# A nanobody against a reductase, mutation by mutation

The target is a reductase, or one domain of it: MLTLYVIKNCDTCRKARKALDHKGIPFKVHDLREDGLSAALLEHILHRVPLVKVLNTRSTTWRELPEEDKQDVDANKARRLILANPTLLKRPLLETNEGEILIGYRDGDYDKLQG

The starting binder is a nanobody, numbered sequentially along its chain: EVQLVESGGGLVKPGGSLRLSCAASGFELGDYENAWFRQAPGKEREFVSAIFFEDFILYVDSVKGRFTISRDNAKNSLYLQMNSLRAEDTAVYYCAADDLDYPPTHYFEYWGQGTLVTVSS

Predicted starting complex, target first:
Amino acid sequence: MLTLYVIKNCDTCRKARKALDHKGIPFKVHDLREDGLSAALLEHILHRVPLVKVLNTRSTTWRELPEEDKQDVDANKARRLILANPTLLKRPLLETNEGEILIGYRDGDYDKLQG
Amino acid sequence: EVQLVESGGGLVKPGGSLRLSCAASGFELGDYENAWFRQAPGKEREFVSAIFFEDFILYVDSVKGRFTISRDNAKNSLYLQMNSLRAEDTAVYYCAADDLDYPPTHYFEYWGQGTLVTVSS
């Protein structure tokens, strides 16, 4: 069972869901804000994707962080920031049956997925 | 034509320092996420440090406090100041740059050829 990690009101997340529905692939949706982002779930994600690739520093959330929160960031501080601000993760994230996580969505990205 | 060219590698004794440089051409580093990676003999390439938009900087735990990443937009260059070097820092160091949100990949889009750092007595 594939899992699509989303945040509400995300256009690329909507497109990703449509692509999975069109292929008829069974999947469940996990909203990182409404269904939650626990420390355990974040570690699950980060074990499968590099933190450097999944961190969303272009978000308004990042721009509004206090300057002291943006200094001397290592992996542990980044994790704390993400847990407090789930929009700091890139979205959507698609976890496949093989345990790979695909980051983001553009048209055609899911073409090789197996149902 | 996008290019990244690393320099500054060499042989250094434990406890010593080196400064790596990465010159970019064909694009502006400041419009991308920039990172250093390294690959030790027989091991997989690993993350070292990144500088994101608006100067957010991330380090792998093993180099925090010893390595400093920086960028000079006027020279379109990325740097890695490496202090208190250890034998385990021996690796080929790569400069990388990524245009954000390029799914579905775990890779940076642009890579240099690498510069060898050897830490040995």

Every structure and binding outcome here is a computed prediction, not a measurement.

## CDR3 and the target's charged side chains

Are Ile57Lys, Pro104Thr and Thr105Lys worth making in the binder?

Result: Probably, yes. A large gain in binding is predicted, and this variant becomes the parent, the design on which further mutations are made. In CDR3, binder Pro104 lies against target Leu102 and Asp109, whereas Thr104 hydrogen-bonds to target Lys53. Binder Glu33 also gains a salt bridge to target Lys90. Binder positions 57 and 105 only graze the target before and after, but no mutation can be credited alone.

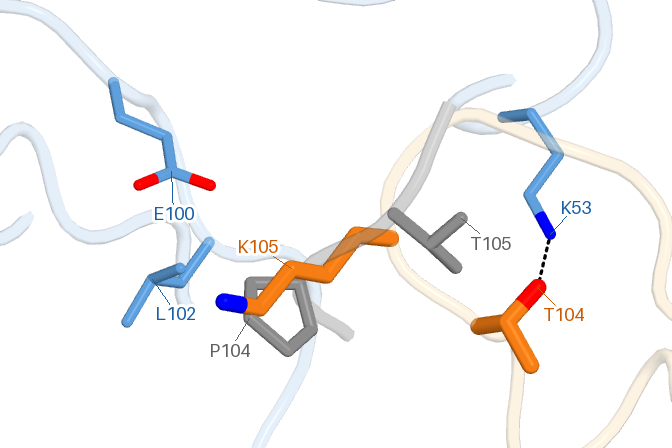
Pro104Thr and Thr105Lys near target Lys53, Glu100 and Leu102, with the old binder overlaid on the new pose, old side chains gray, new ones orange and target residues blue. Dashes in these pictures mark polar contacts in a single prediction; the description keeps to bonds found in a majority of the models.

Do Asp101Glu and Pro103Asn reduce the binder's affinity?

Result: No, they are predicted to raise it, and both are carried forward. Binder position 101 keeps its salt bridge to target Arg58. Binder Pro103 rests on target Ile103, while Asn103 makes a backbone hydrogen bond to target Lys53 and binder Thr104 takes over the packing. Removing proline may free the backbone to fit better.

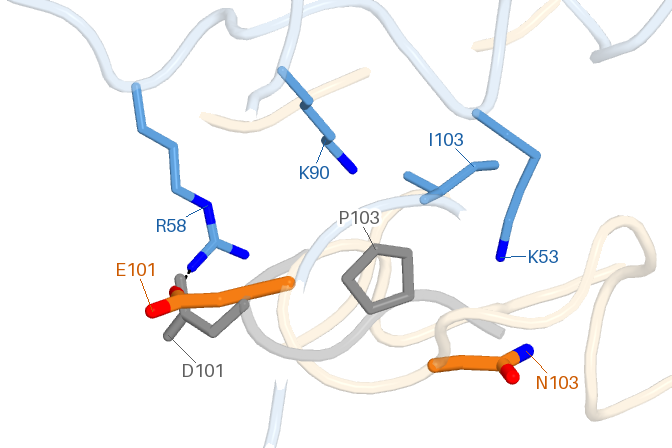
Pro103Asn and Asp101Glu with target Lys53, Arg58, Lys90 and Ile103.

## CDR2 and CDR3 around target Thr57 and Arg58

Do Phe52Leu and Phe56Val compromise binding?

Result: Yes, predicted binding is weaker, so the parent stays. In CDR2, binder position 52 loses target Val52, and position 56 loses target Leu55 and Val73. The smaller side chains probably cover less of this hydrophobic surface.

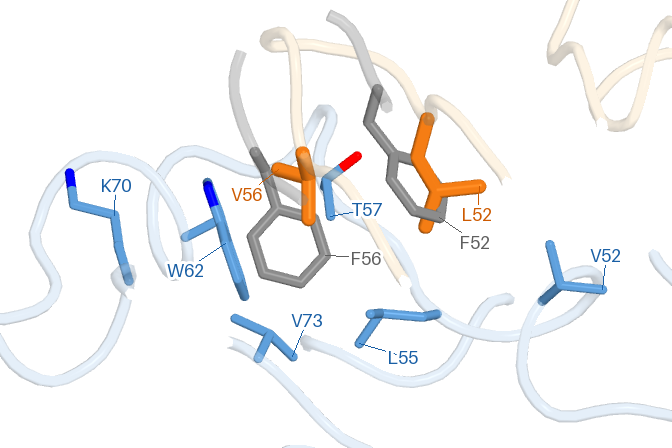
Phe56Val and Phe52Leu with target Val52, Leu55, Thr57, Trp62 and Val73.

What happens to binding with Phe52Val and Asn103Asp?

Result: It is predicted to get much weaker, and the parent is kept. In the parent, Phe52 contacts target Val52, Leu55 and Thr57, and the Asn103 backbone bonds to target Lys53. The variant cannot be placed reliably on the target, so its contacts are unknown.

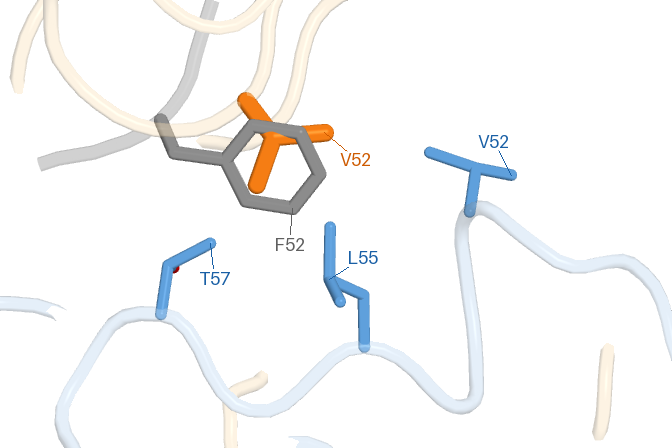
Phe52Val with target Val52, Leu55 and Thr57.

Would Glu101Met with Phe108Glu be worthwhile?

Result: Probably not; binding is predicted to fall sharply, and neither is kept. No trustworthy complex emerges. The parent's Glu101 pairs with target Arg58, and its Phe108 lies on target Val52 and Lys53. Putting a charge where that ring meets nonpolar atoms could be costly.

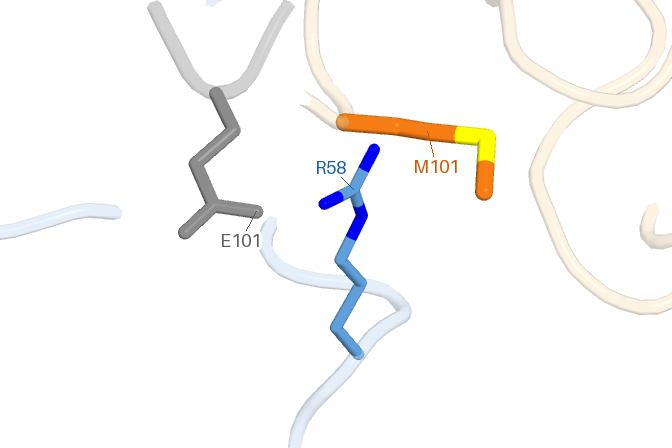
Glu101Met beside target Arg58, with the variant overlaid on the parent's pose.

Do Leu100Tyr and Glu101Ala lower affinity?

Result: No, predicted affinity is about the same, and the parent stays. Binder Leu100 touches target Lys53 and bonds through its backbone to target Lys90. Tyr100 instead hydrogen-bonds to target Asn56 and lies against target Arg58 and Lys90. Binder Ala101 loses the salt bridge, so gains and losses may cancel.

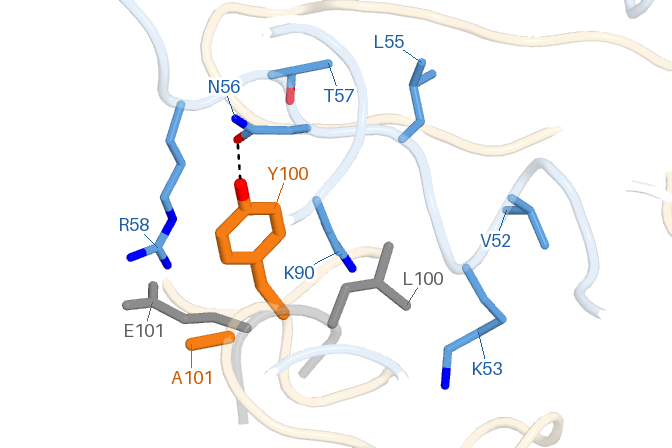
Leu100Tyr and Glu101Ala with target Lys53, Asn56, Arg58 and Lys90.

Is binding compromised by Asp98Asn and Tyr107Trp?

Result: Yes, severely in the prediction, so both are dropped. Binder Asp98 forms a salt bridge with target Lys53, which neutral Asn98 hardly reaches. Binder position 107 stays peripheral, while binder Asn103 and His106 lose their hydrogen bonds. The missing charge is a plausible cause, though the bulky tryptophan could also disturb CDR3.

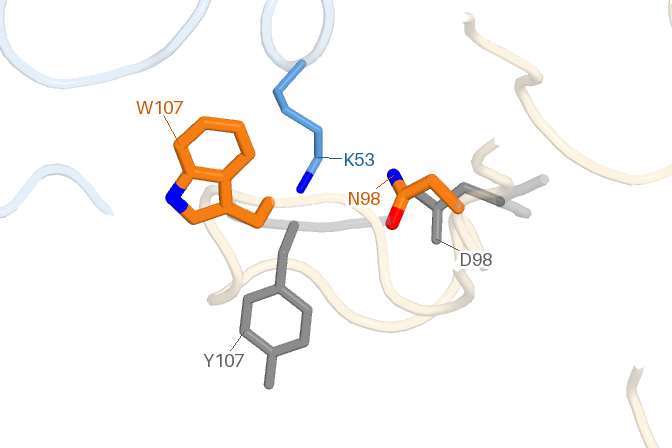
Tyr107Trp and Asp98Asn with target Lys53.

What happens if we go with Phe53Gln and Glu101Gln?

Result: Very little; predicted binding is roughly unchanged, and the parent stays. Binder position 53 largely lets go of target Arg58, and position 101 trades its salt bridge to that arginine for a hydrogen bond and packing. Binder Glu54 gains a salt bridge to the same residue, which may compensate.

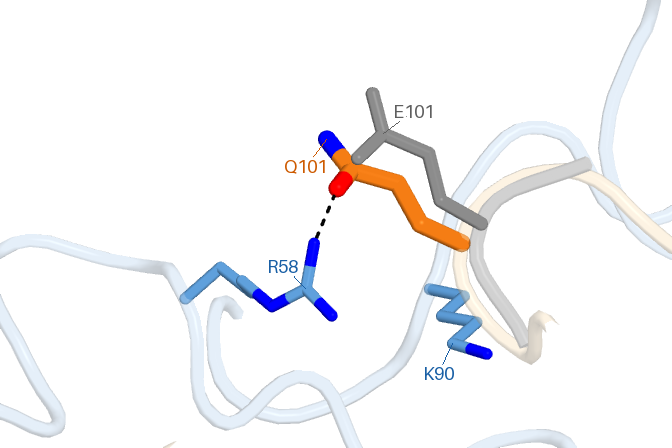
Glu101Gln with target Arg58 and Lys90.

## The target's strand at Ile101 and the loop beyond it

Is it worth introducing Glu33Asp and His106Ser?

Result: Probably not; binding is predicted to fall, and the parent is kept. Binder His106 contacts target Val49, Pro50 and Ile103 and hydrogen-bonds to the backbone of target Ile101. Ser106 keeps only the valine contact. In CDR1, the shorter Asp33 loses the salt bridge to target Arg58, as does binder Glu101. Both replacements may simply lack reach.

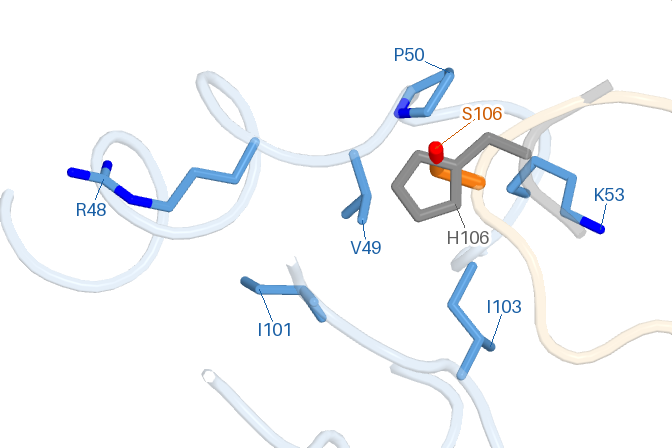
His106Ser with target Val49, Pro50, Ile101 and Ile103.

Do Phe53Tyr and Tyr102Glu reduce affinity?

Result: No, they leave predicted affinity about as it is, and the parent stays. Either ring at binder position 53 rests on target Arg58. Binder Glu102 keeps the backbone hydrogen bond to target Arg106 and adds a salt bridge, without evident benefit.

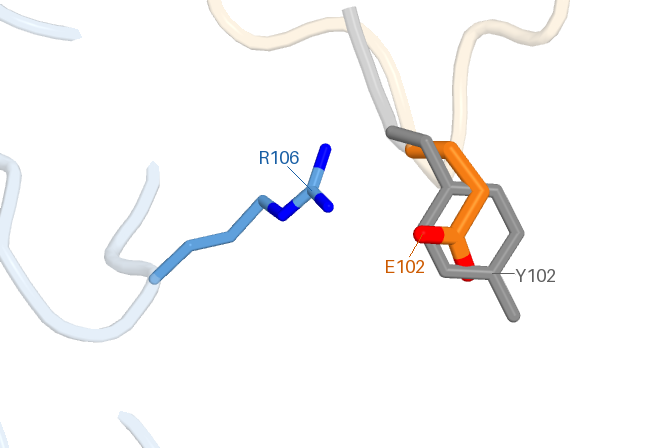
Tyr102Glu with target Arg106.

## CDR2 and the hydrophobic surface around target Val73

Do Phe52Leu, Phe53Trp and Phe56Ile compromise binding?

Result: Yes, a large loss is predicted, and none is kept. Binder Trp53 adds contact with target Thr57, but binder Leu52 retains only target Thr57 and binder Ile56 only target Trp62. Binder Leu58 also loses target Leu51. Thinner hydrophobic packing again seems the likely reason.

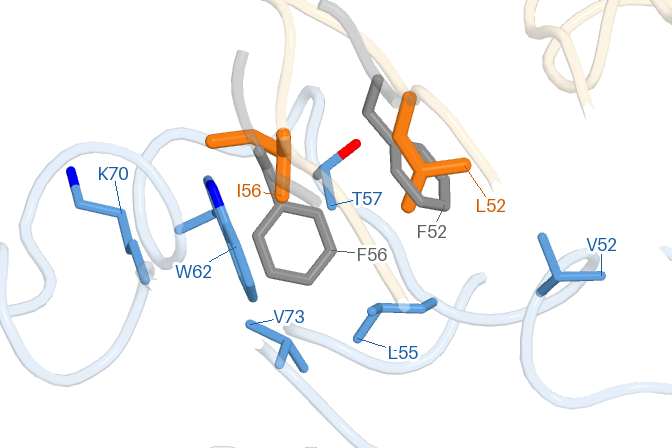
Phe56Ile and Phe52Leu with target Val52, Leu55, Thr57, Trp62 and Val73.

What do Lys57Met and Leu58Val do to binding?

Result: It is predicted to get much weaker, so the parent stays. Binder Leu58 sits among target Leu51, Val52, Val73 and Asp74, of which the shorter Val58 reaches only Val73. Binder position 57 remains marginal, which points toward the lost leucine without isolating it.

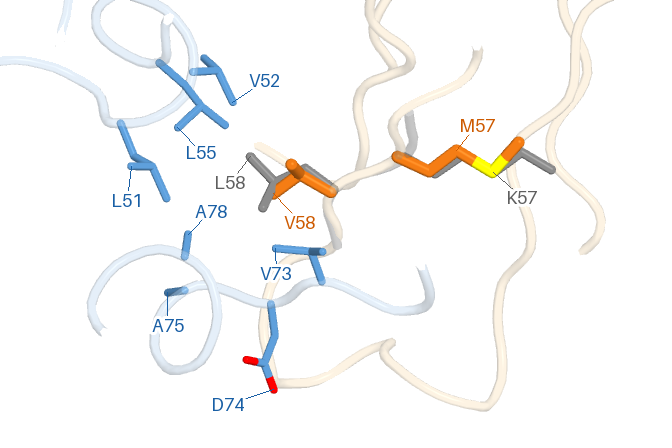
Leu58Val and Lys57Met with target Leu51, Val52, Val73 and Asp74.

## Along CDR3 and across to CDR2

Are Tyr102Glu and Tyr107Gln worth making?

Result: Probably, yes. A gain is predicted, and this variant becomes the parent. Binder position 102 keeps its backbone bond to target Arg106, and position 107 still only brushes target Lys53. Elsewhere, binder Thr104 gains packing against target Gly104 and Arg106, binder Lys64 bonds to the backbone of target Asp72, and binder Glu101 loses its salt bridge. The mutated residues' own contacts do not explain the gain.

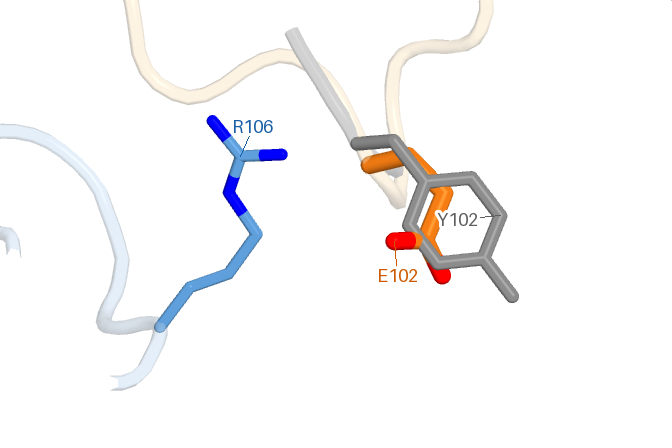
Tyr102Glu beside target Arg106.

Do Phe52Leu and Leu100Pro cost any affinity?

Result: No, predicted affinity is about level, and the parent stays. In this parent, Phe52 touches only target Thr57, and Leu52 adds target Leu55. Binder Pro100 gives up packing against target Lys53 and the backbone bond to target Lys90. Since Leu52 is tolerated here, the earlier losses involving it may owe more to replacing binder Phe56.

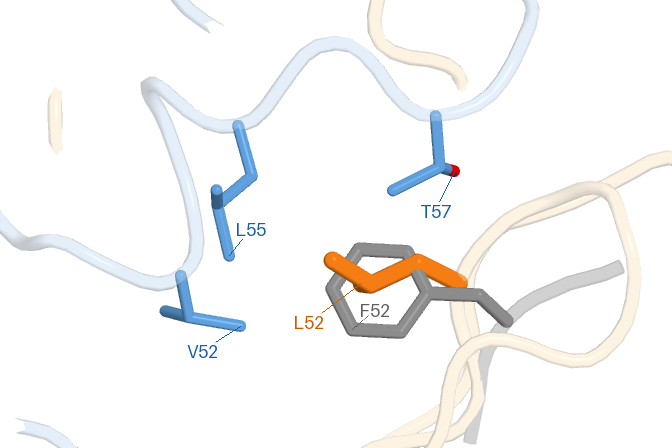
Phe52Leu with target Val52, Leu55 and Thr57.

Would Lys57Thr and Asn103Pro compromise binding?

Result: Yes, a steep drop is predicted, and both are discarded. Binder Thr57 gains hydrogen bonds to the backbone of target Asp72 and Val73. Binder Pro103, however, exchanges the backbone bond to target Lys53 for contact with target Ile103, and binder Glu33 and Asp99 lose salt bridges to target Arg58. Proline may constrain CDR3 unfavorably, consistent with the gain that accompanies its removal.

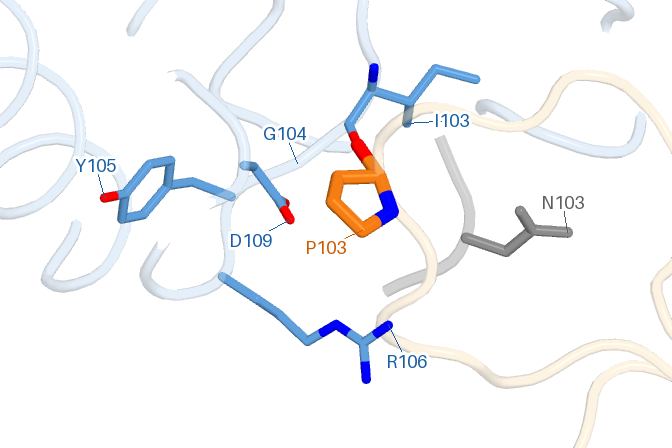
Asn103Pro near target Ile103, Gly104, Tyr105 and Arg106, with the old binder overlaid on the new pose.

What happens with Asp98Gly and His106Trp?

Result: Predicted binding gets much weaker, and the parent stays. There is no dependable model of this complex. Glycine cannot make binder Asp98's salt bridge to target Lys53, and tryptophan may be too large for binder His106's place beside target Val49, Pro50 and Ile103.

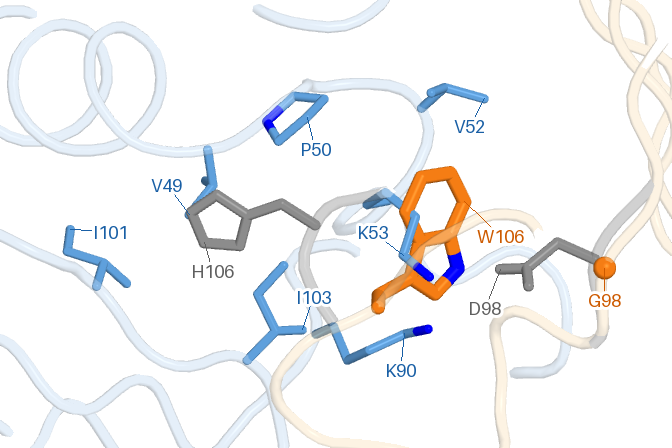
His106Trp and Asp98Gly overlaid on the parent's pose, near target Val49, Pro50, Lys53 and Ile103.

Are Phe53Pro, Leu58Phe and Thr104His worth combining?

Result: Probably not; a large fall in binding is predicted, and none is kept. Binder Pro53 loses target Arg58, and binder Phe58 exchanges target Val52 for Ala75. Binder His104 keeps threonine's contacts and adds target Tyr105 and a bond to the backbone of target Ile103. Distortion of CDR2 by the proline or the larger ring may outweigh these additions.

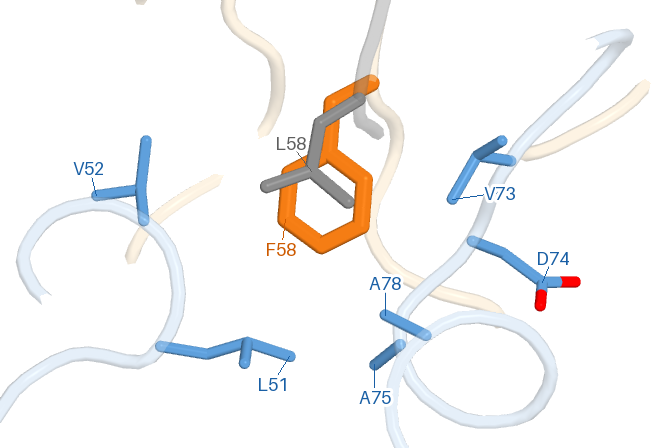
Leu58Phe with target Leu51, Val52, Val73, Asp74 and Ala75.

Do Asp98Asn, Leu100Ile and Thr104Ala reduce affinity?

Result: Yes, they are predicted to reduce it greatly, so the parent stays. Binder Asn98 again loses the salt bridge to target Lys53, and binder position 100 shifts from target Lys53 and Lys90 to Arg58. Binder Ala104 loses threonine's packing and its hydrogen bond to target Asp109. Any of these could contribute.

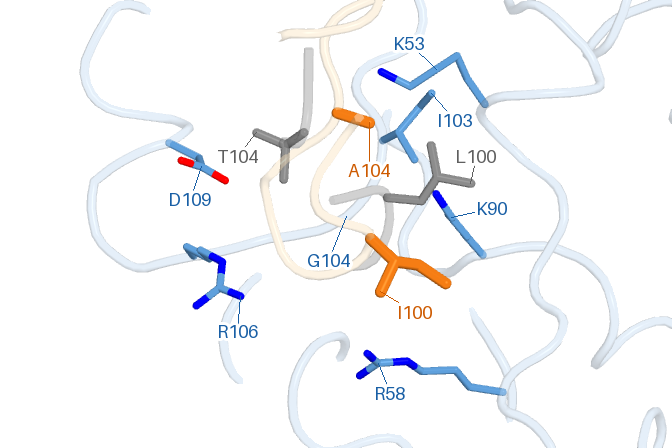
Thr104Ala and Leu100Ile with target Lys53, Arg58, Lys90, Ile103 and Asp109.

Is binding compromised by Lys57Leu, Leu58Tyr and Thr104Tyr?

Result: Yes, a large loss is predicted, and the parent is kept. The variant's position on the target is too uncertain to show contacts. Tyrosines might crowd the sites where binder Leu58 meets target Leu51 and Val73 and where binder Thr104 meets target Ile103.

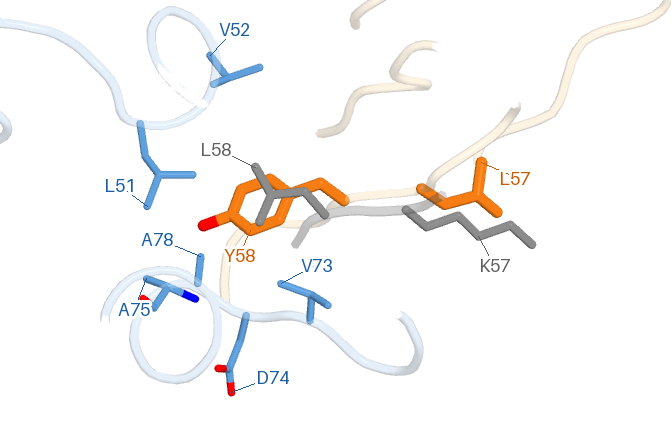
Leu58Tyr and Lys57Leu with target Leu51, Val52, Val73 and Asp74.

## The interface as a whole

The best design carries Ile57Lys, Asp101Glu, Tyr102Glu, Pro103Asn, Pro104Thr, Thr105Lys and Tyr107Gln. It is predicted to bind far better than the starting nanobody, with moderate confidence in the modelled interface.

Its sequence is: EVQLVESGGGLVKPGGSLRLSCAASGFELGDYENAWFRQAPGKEREFVSAIFFEDFKLYVDSVKGRFTISRDNAKNSLYLQMNSLRAEDTAVYYCAADDLEENTKHQFEYWGQGTLVTVSS

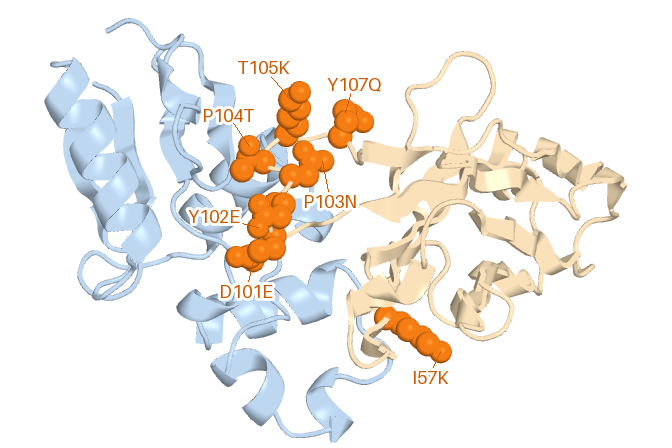
The final complex, with the target pale blue, the binder pale orange and side chains that differ from the start as orange spheres.

Because every variant combines mutations, the preferences at single positions are inferences. In CDR2, the predictions favor an aromatic Phe56 over target Leu55, Thr57, Trp62 and Val73, and a medium-sized hydrophobic Leu58 against target Leu51, Val52 and Val73. Variants that shrink either residue, or enlarge the leucine, all fare worse.

In CDR3, they favor an acidic Asp98 for target Lys53, a His106 that both packs and bonds to the backbone of target Ile101, and a nonpolar Phe108 on target Val52. They also favor Asn103, whose backbone bonds to target Lys53, and a small polar Thr104 beside target Ile103 and Asp109. Binder positions 53, 100, 101 and 102 accept some substitutions, and an extra salt bridge or hydrogen bond does not by itself signal a gain.

The predictions therefore favor keeping the hydrophobic fit of CDR2 while adjusting the middle of CDR3. They disfavor neutralizing binder Asp98, charging position 108, resizing His106, or placing proline at position 53 or 103.